Student: The target is 7-carboxy-7-deazaguanine synthase (QueE) from Hyperthermus butylicus: MSRSARRKTSALNTVLRVVEVFASIQGEGPFTGTYSVFVRLAGCNLRCPFCDTRYAWSLEAGKPLGVEELVEEIARYEPSLVVITGGEPLLQRHPLNSLVEGLESLGLRVQLETNGILPAPARDEQLWRVYHVVSPKDVPVRVPGAKLHPSWVDYARATGRAWFKFLVANEQHVREVAEYVAKLGIPRSRVYIMPLTPEKLDMKELLELHSRIASLAVKWRLNFSPRLHLLVQLP

The starting minibinder is: SDEFKKRFEEVVRKMEELIRRYEETGDEKYLEEALRLAEEAVRLARESGDPELISYALNLLSIALLLLYELTGDPSFLEEADRVLEEAMKIWEEH

A model of the two together, with the target as the first chain:
Amino acid sequence: MSRSARRKTSALNTVLRVVEVFASIQGEGPFTGTYSVFVRLAGCNLRCPFCDTRYAWSLEAGKPLGVEELVEEIARYEPSLVVITGGEPLLQRHPLNSLVEGLESLGLRVQLETNGILPAPARDEQLWRVYHVVSPKDVPVRVPGAKLHPSWVDYARATGRAWFKFLVANEQHVREVAEYVAKLGIPRSRVYIMPLTPEKLDMKELLELHSRIASLAVKWRLNFSPRLHLLVQLP
Amino acid sequence: SDEFKKRFEEVVRKMEELIRRYEETGDEKYLEEALRLAEEAVRLARESGDPELISYALNLLSIALLLLYELTGDPSFLEEADRVLEEAMKIWEEH
Repeated sequence: MSRSARRKTSALNTVLRVVEVFASIQGEGPFTGTYSVFVRLAGCNLRCPFCDTRYAWSLEAGKPLGVEELVEEIARYEPSLVVITGGEPLLQRHPLNSLVEGLESLGLRVQLETNGILPAPARDEQLWRVYHVVSPKDVPVRVPGAKLHPSWVDYARATGRAWFKFLVANEQHVREVAEYVAKLGIPRSRVYIMPLTPEKLDMKELLELHSRIASLAVKWRLNFSPRLHLLVQLP
Repeated sequence: SDEFKKRFEEVVRKMEELIRRYEETGDEKYLEEALRLAEEAVRLARESGDPELISYALNLLSIALLLLYELTGDPSFLEEADRVLEEAMKIWEEH
């Protein structure tokens, strides 16, 4: 079996490298509070120092699963939302489009989480029709090599199905976000600021950080994203 | 300079188009050429001496390598992707 035939078989069988599938609450962004099934895909094109899912960085961290099997597993949870996250899910774009097709055929609502370095969906992709929460890592946190692909702004404008979520620790970060989104033409209604949580905070510190960032969101007329799952101690 | 930046941007645009064609066709040839262009982007970035440009080019190179690992199963692509991502972090930290 040639290398080409092996690759063709993988794409045709539509296999994803999956780290974990679990039920929880969407704790971040526009769908905060929604009963969700999370599908964490392996592989990431960034090494963010604040990443809380480092175990998903390597593509080898994922178990190969067929898309049809995965759809059936997800459906058994009866989710109100399917959250596809990772790593960076768009590294597995082809089988991801097949997963989205399967989930949509069952009437399941899908949200993708992405760092936005790879381009936004094209009109002929199944991903075009789902929701996206884009978390740029170039501003204010300045992760090396992170650059938001400009197509995400065009996609958000054309479809209304993308929001932009930024990690912030203080008001200077919020100012940088405000300047960044204004320059790109991203309306404030599509922008969330979220606390940049250090690896180890006790609950009091976590609440104080949430309070401070929420107050800044009001001051700057931006949406606030909690990390609700951390506050309520869910995965 | 401005000319290096324009050349770099053109190389990146072409690389992204090749990745899109690979995603549409499954033809390894497009991804192999995208890798070559990502390597050229790194060379151009290093010539510029700009740490931000170098880190960005290394990120682009990691994408091509990770896609080649997914396509071929050859662990050397994964190992190299890890190395270039570590280099990007090191350059930034020294900055």

Tutor: However plausible, the structures and binding effects here are computed predictions, not measurements.

Student: Would F77Y likely compromise the binder's hold on the target?

Tutor: Unlikely; the predicted hold stays about the same. Neither ring at this helix 4 position makes steady contact with the target. The starting design remains the current lead.

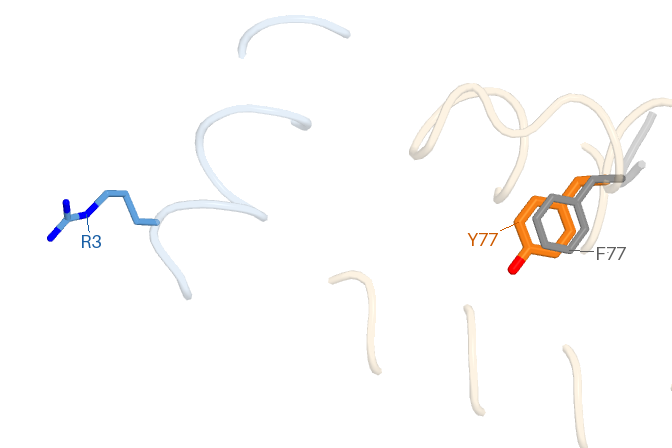
F77Y and target R3, with the old side chain gray, the new one orange and the target residue blue. The close-ups each come from a single predicted structure, whose polar contacts are dashed; the text follows the consensus of the predictions, so the two can differ.

Student: Could E16L+L68W+M89W boost affinity?

Tutor: Yes, predicted binding improves, and this becomes the current lead. In helix 4, W89 keeps methionine's contacts with target P49 and P144 and trades R47 for V143; a broad ring plausibly suits those prolines. In helix 1, L16 grazes target L118 as well as H149, while W68 in helix 3 has no lasting contact. No single mutation can take the credit.

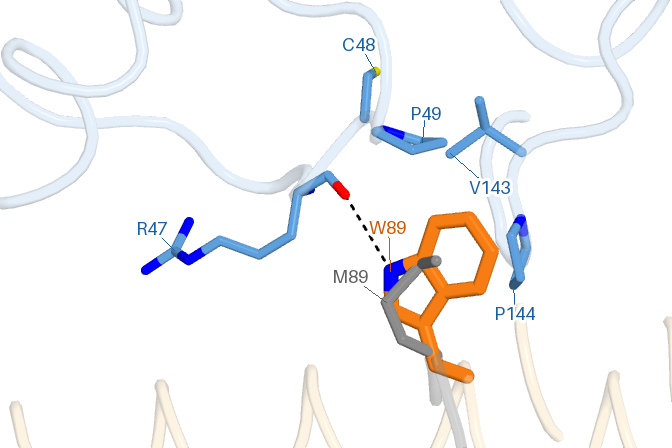
M89W with target R47, C48, P49, V143 and P144.

Student: I'm curious whether L16E+S76E+F77Y leaves the target bound more firmly than the current lead does.

Tutor: No, far less firmly, by prediction. Binder position 16 loses its light touch on target L118 and H149, the pose shifts, and binder S55 and E70 leave target P144 and L59, respectively. Binder positions 76 and 77 have no steady contact before or after.

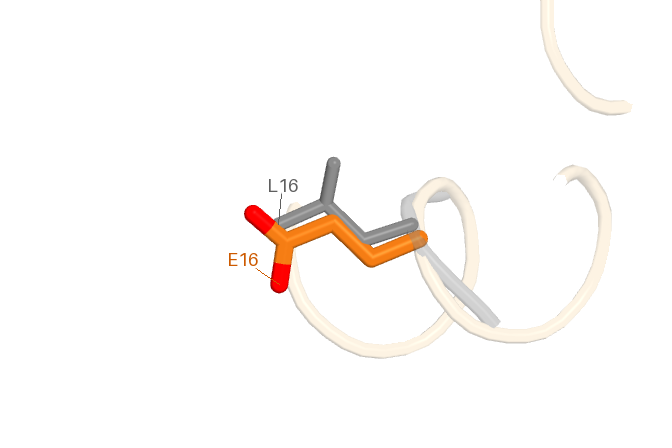
L16E, with the old binder laid onto the new pose and no target residue near enough to draw.

Student: Does the Y56D variant hold on more tightly?

Tutor: Seemingly not; its modelled grip loosens greatly. The helix 3 tyrosine rests against target K147. Aspartate instead forms a salt bridge with target R142 and a hydrogen bond to the G145 backbone, and the pose shifts. Such a short side chain may find partners only at a cost to the overall fit.

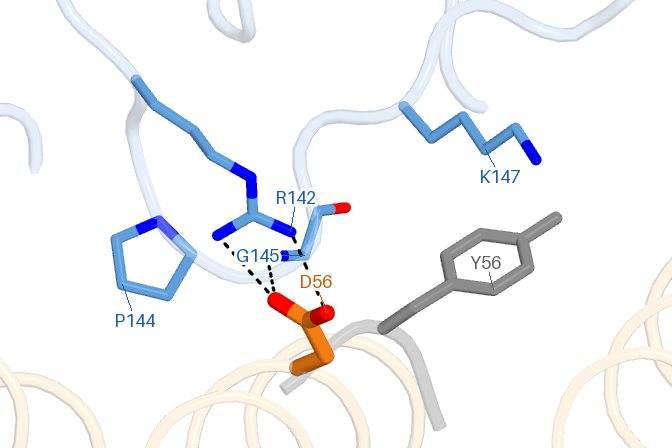
Y56D with target R142, P144, G145 and K147.

Student: Would S76E+F77Y compromise the hold?

Tutor: Unlikely; it is predicted to tighten slightly, making this the current lead. Neither helix 4 position engages the target, so contacts don't explain the gain. The earlier design with this pair differs only by L16E, which singles out that mutation as the source of its large loss.

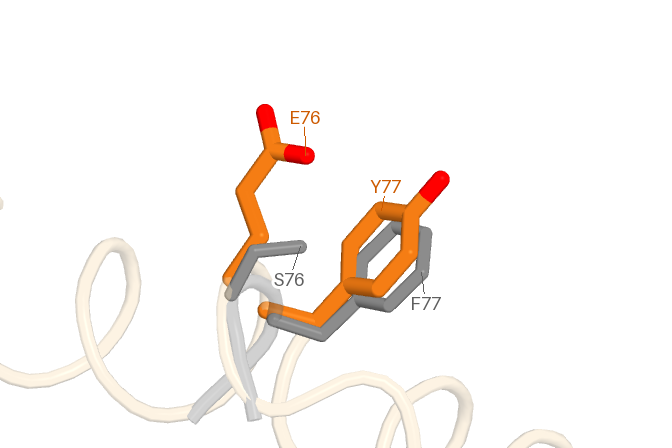
S76E+F77Y, with no target residue near enough to draw.

Student: Could E52D+Y56E+E70L+L71K+W92Y boost binding?

Tutor: Yes, computed binding improves, and all five carry forward. In helix 3, L70 gives up a salt bridge to target R17 but still lies against it and adds target L59, a reasonable nonpolar match. Binder Y92 keeps its packing against target R142 and P144 but loses a backbone hydrogen bond. Binder E56 only brushes target G145 and K147, while binder D52 and K71 make no steady contact. The effects can't be separated, though negative charge alone now seems a poor explanation for Y56D.

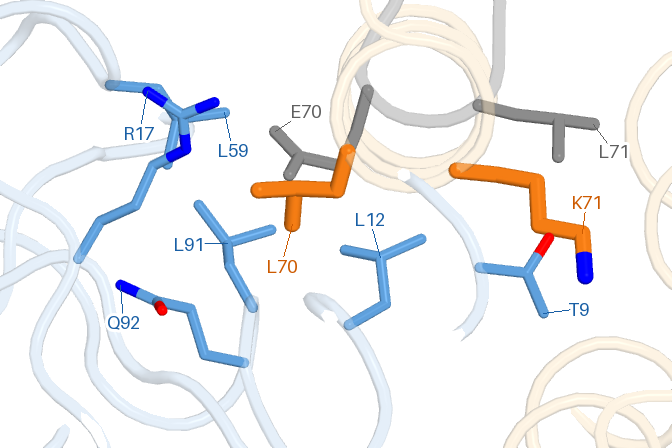
E70L+L71K with target T9, L12, R17, L59, L91 and Q92.

Student: I wonder whether D52E+Y92W leaves the target more firmly bound.

Tutor: No, about as firmly in the predictions, so the current lead stays. The longer E52 reaches target R142 for a salt bridge, and either ring at binder position 92 covers target R142 and P144. Losses elsewhere, including the bridge from binder R20 to target D124, may offset the new pairing.

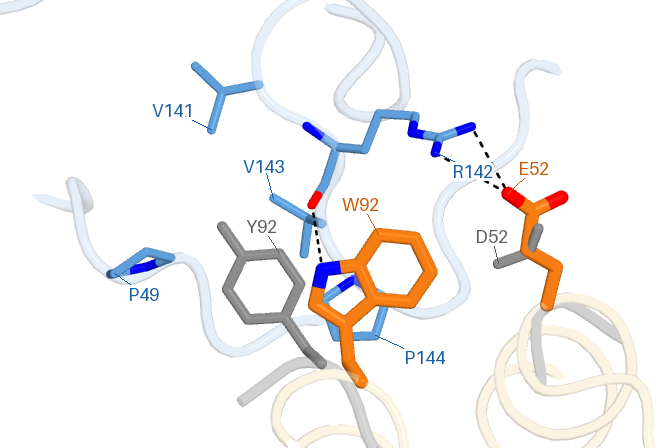
D52E+Y92W with target P49, V141, R142, V143 and P144.

Student: Does E23W+I63L+L70F hold the target more tightly?

Tutor: Seemingly not; the predicted grip is much looser. In helix 1, W23 reaches target L118 and P119 but sacrifices glutamate's salt bridge to R93 and the backbone hydrogen bond to H94. Binder L63 loses target L91, while binder F70 leaves target R17 for L91 and Q92. The pose shifts, and binder R20 loses its salt bridges. The bulkier rings may unseat the binder, but any of the three could be responsible.

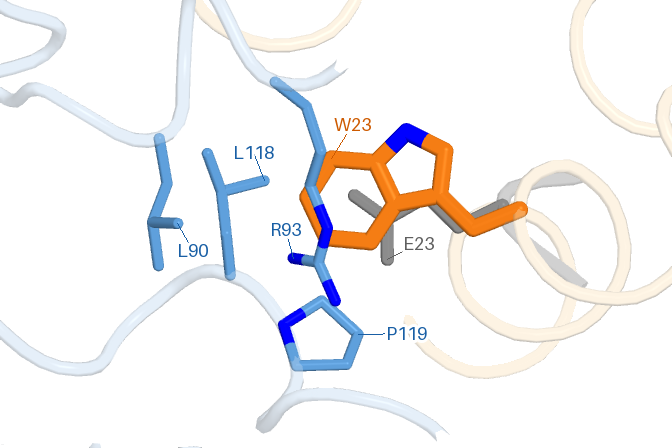
E23W with target L90, R93, L118 and P119, the old binder laid onto the new pose.

Student: Would D52E+S62N+Y92W weaken the hold?

Tutor: Unlikely; a slight tightening is expected, and this becomes the current lead. Binder E52 again pairs with target R142, and W92 packs as the tyrosine does. Since those two mutations alone leave things level, S62N appears to tip the balance. Both serine and asparagine at this helix 3 position merely skim target N45, so the reason is unclear.

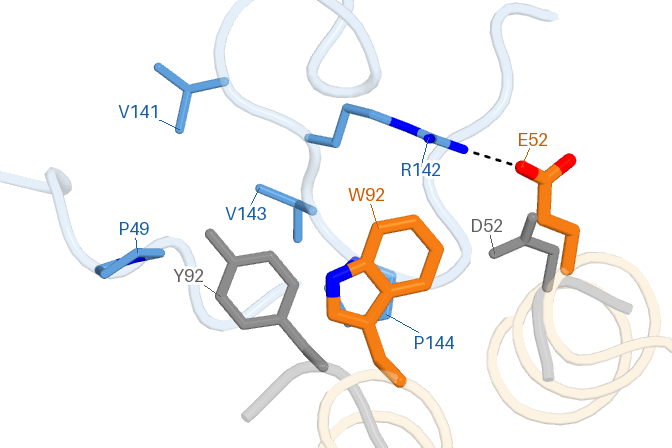
D52E+Y92W beside target P49 and V141 through P144.

Student: Could L16E+A88T boost affinity?

Tutor: No, predicted binding falls sharply, and no reliable bound arrangement emerges. In the current lead, L16 lightly touches target L118, P119 and H149, and A88 in helix 4 grazes target P144. A88T may contribute, but the result fits the earlier L16E loss: a charge probably suits that largely nonpolar patch badly.

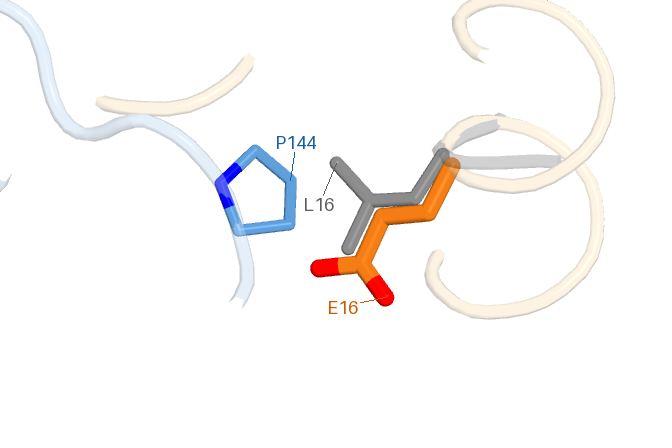
L16E, with the old binder laid onto the new pose and target P144 drawn.

Student: I'm curious whether E24R+E56Q binds the target more firmly than the current lead.

Tutor: No, just about as firmly, as modelled, so neither is kept. In helix 1, R24 turns a like-charge encounter with target D124 into a salt bridge. Binder Q56 still touches target K147 but gives up glutamate's salt bridge to it, and binder E52 and W92 lose contacts with target R142.

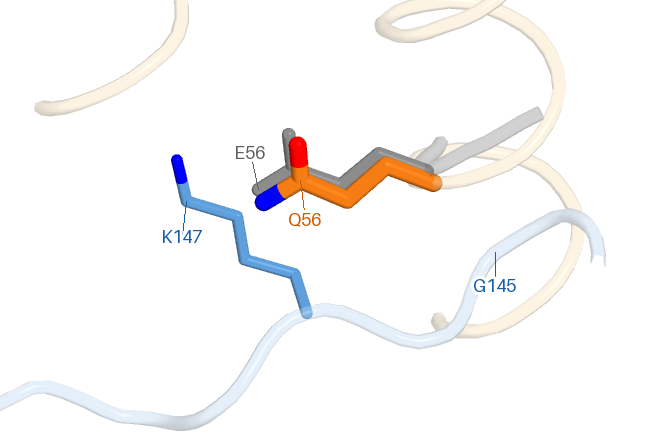
E56Q with target G145 and K147.

Student: Does the L78S variant grip more tightly?

Tutor: Seemingly not; its computed grip stays similar, and the current lead stands. The helix 4 leucine leans on target E60, which serine hardly reaches, suggesting that this contact contributes little.

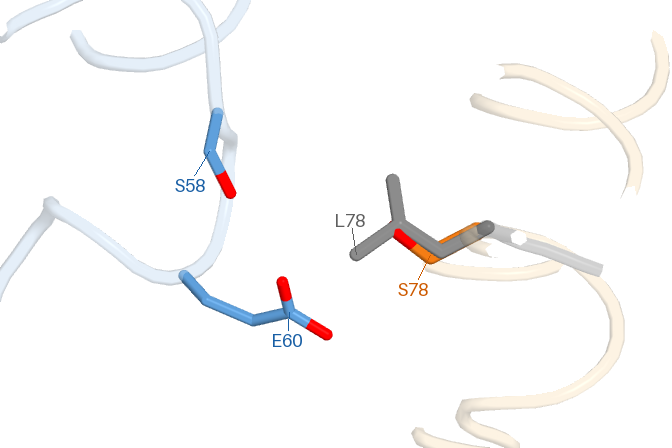
L78S with target S58 and E60.

Student: Would E56Q alone compromise the hold?

Tutor: Unlikely; the predicted hold is about the same, and the current lead is unchanged. Packing against target K147 replaces the salt bridge, so that charge pair seems dispensable. By comparison, E24R apparently adds little either, despite its salt bridge.

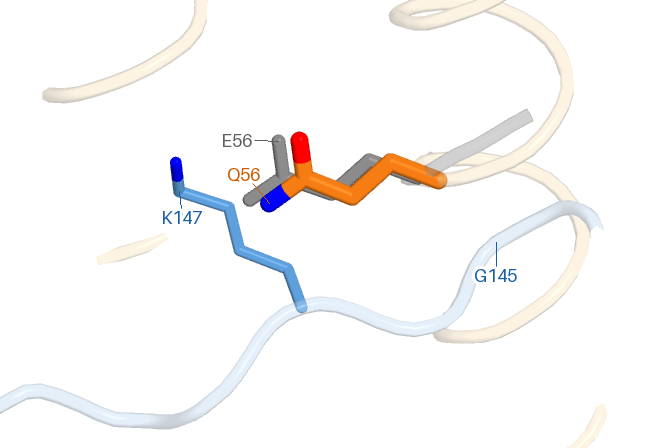
E56Q beside target G145 and K147.

Student: Could E56Q+L60M boost binding?

Tutor: Yes, slightly, by prediction, and it becomes the current lead. In helix 3, M60 just reaches target I117, where leucine has no steady contact. Binder Q56 lies against target G145 and K147, and binder S55 gains a hydrogen bond to the G145 backbone. With E56Q neutral alone, L60M probably makes the difference, perhaps through its longer, flexible side chain.

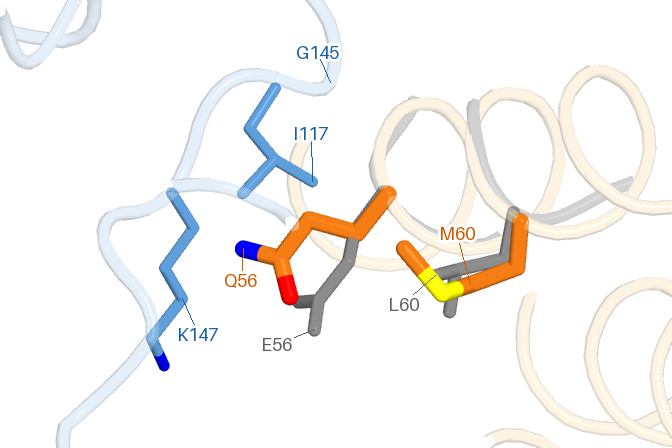
E56Q+L60M with target I117, G145 and K147.

Student: I wonder whether L16M+E23R leaves the target more firmly bound.

Tutor: No, less firmly in the predictions. Binder M16 keeps target P119 and adds L118. Binder R23 gains a salt bridge with target E125 but puts a positive charge beside target R93, and binder R20 loses its bridge to target D124. Repulsion is a plausible cause, though neither mutation is isolated.

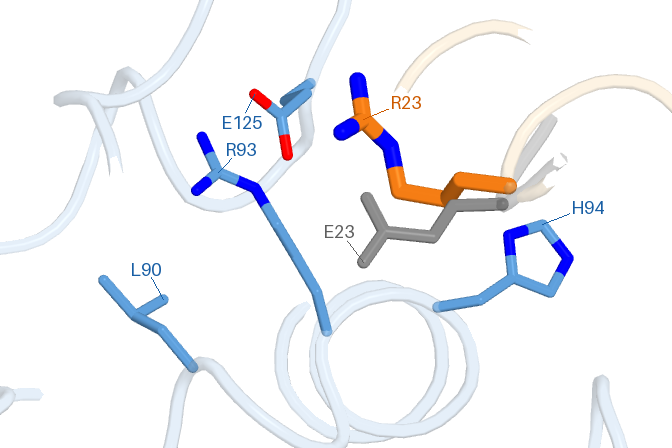
E23R with target L90, R93, H94 and E125.

Student: Does E23M+Q56E+M60L hold on more tightly?

Tutor: Seemingly not; its predicted grip loosens. Binder M23 keeps the contacts with target R93 and H94 and adds L118, but offers the arginine no opposite charge. The two reversions restore the salt bridge to target K147 and remove the touch on I117. They also undo a slight gain, so E23M can't take all the blame.

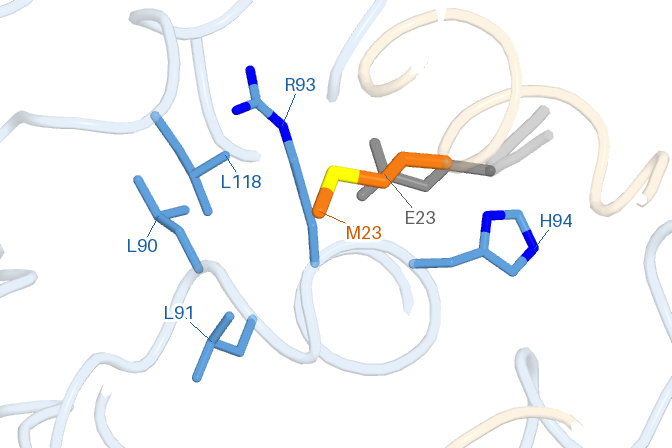
E23M with target L90, L91, R93, H94 and L118.

Student: Which design is best overall?

Tutor: The one that adds E56Q+L60M, predicted to bind far better than the start. Altogether it carries E16L+Y56Q+L60M+S62N+L68W+E70L+L71K+S76E+F77Y+M89W: SDEFKKRFEEVVRKMLELIRRYEETGDEKYLEEALRLAEEAVRLARESGDPELISQALNMLNIALLLWYLKTGDPEYLEEADRVLEEAWKIWEEH

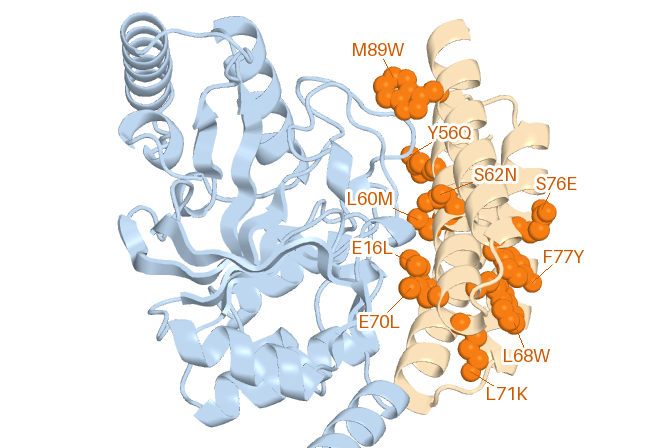
The final complex, with the target pale blue, the binder pale orange and side chains that differ from the start as orange spheres.

Student: What does this target want from a binder?

Tutor: The predictions favor a nonpolar stripe on helix 3, with I63, L66 and L70 against the target patch of L59, L91 and L118. Around it, binder S55, N59 and Y69 hydrogen-bond to target G145, N45 and E60, respectively. On helix 4, they favor aromatic rings at 89 and 92 around target P144, while binder D82 and L85 meet target R47. Several of these positions are never varied, so their roles rest on modelled contacts alone.

On helix 1, they favor leucine at 16 and, less certainly, glutamate at 23 beside target R93. Binder M60 and N62 seem to offer small gains, and position 56 accepts glutamine or glutamate. They disfavor glutamate at 16, aspartate at 56 and the combination E23W+I63L+L70F. An added salt bridge is no guarantee of better predicted binding, especially when the pose shifts with it.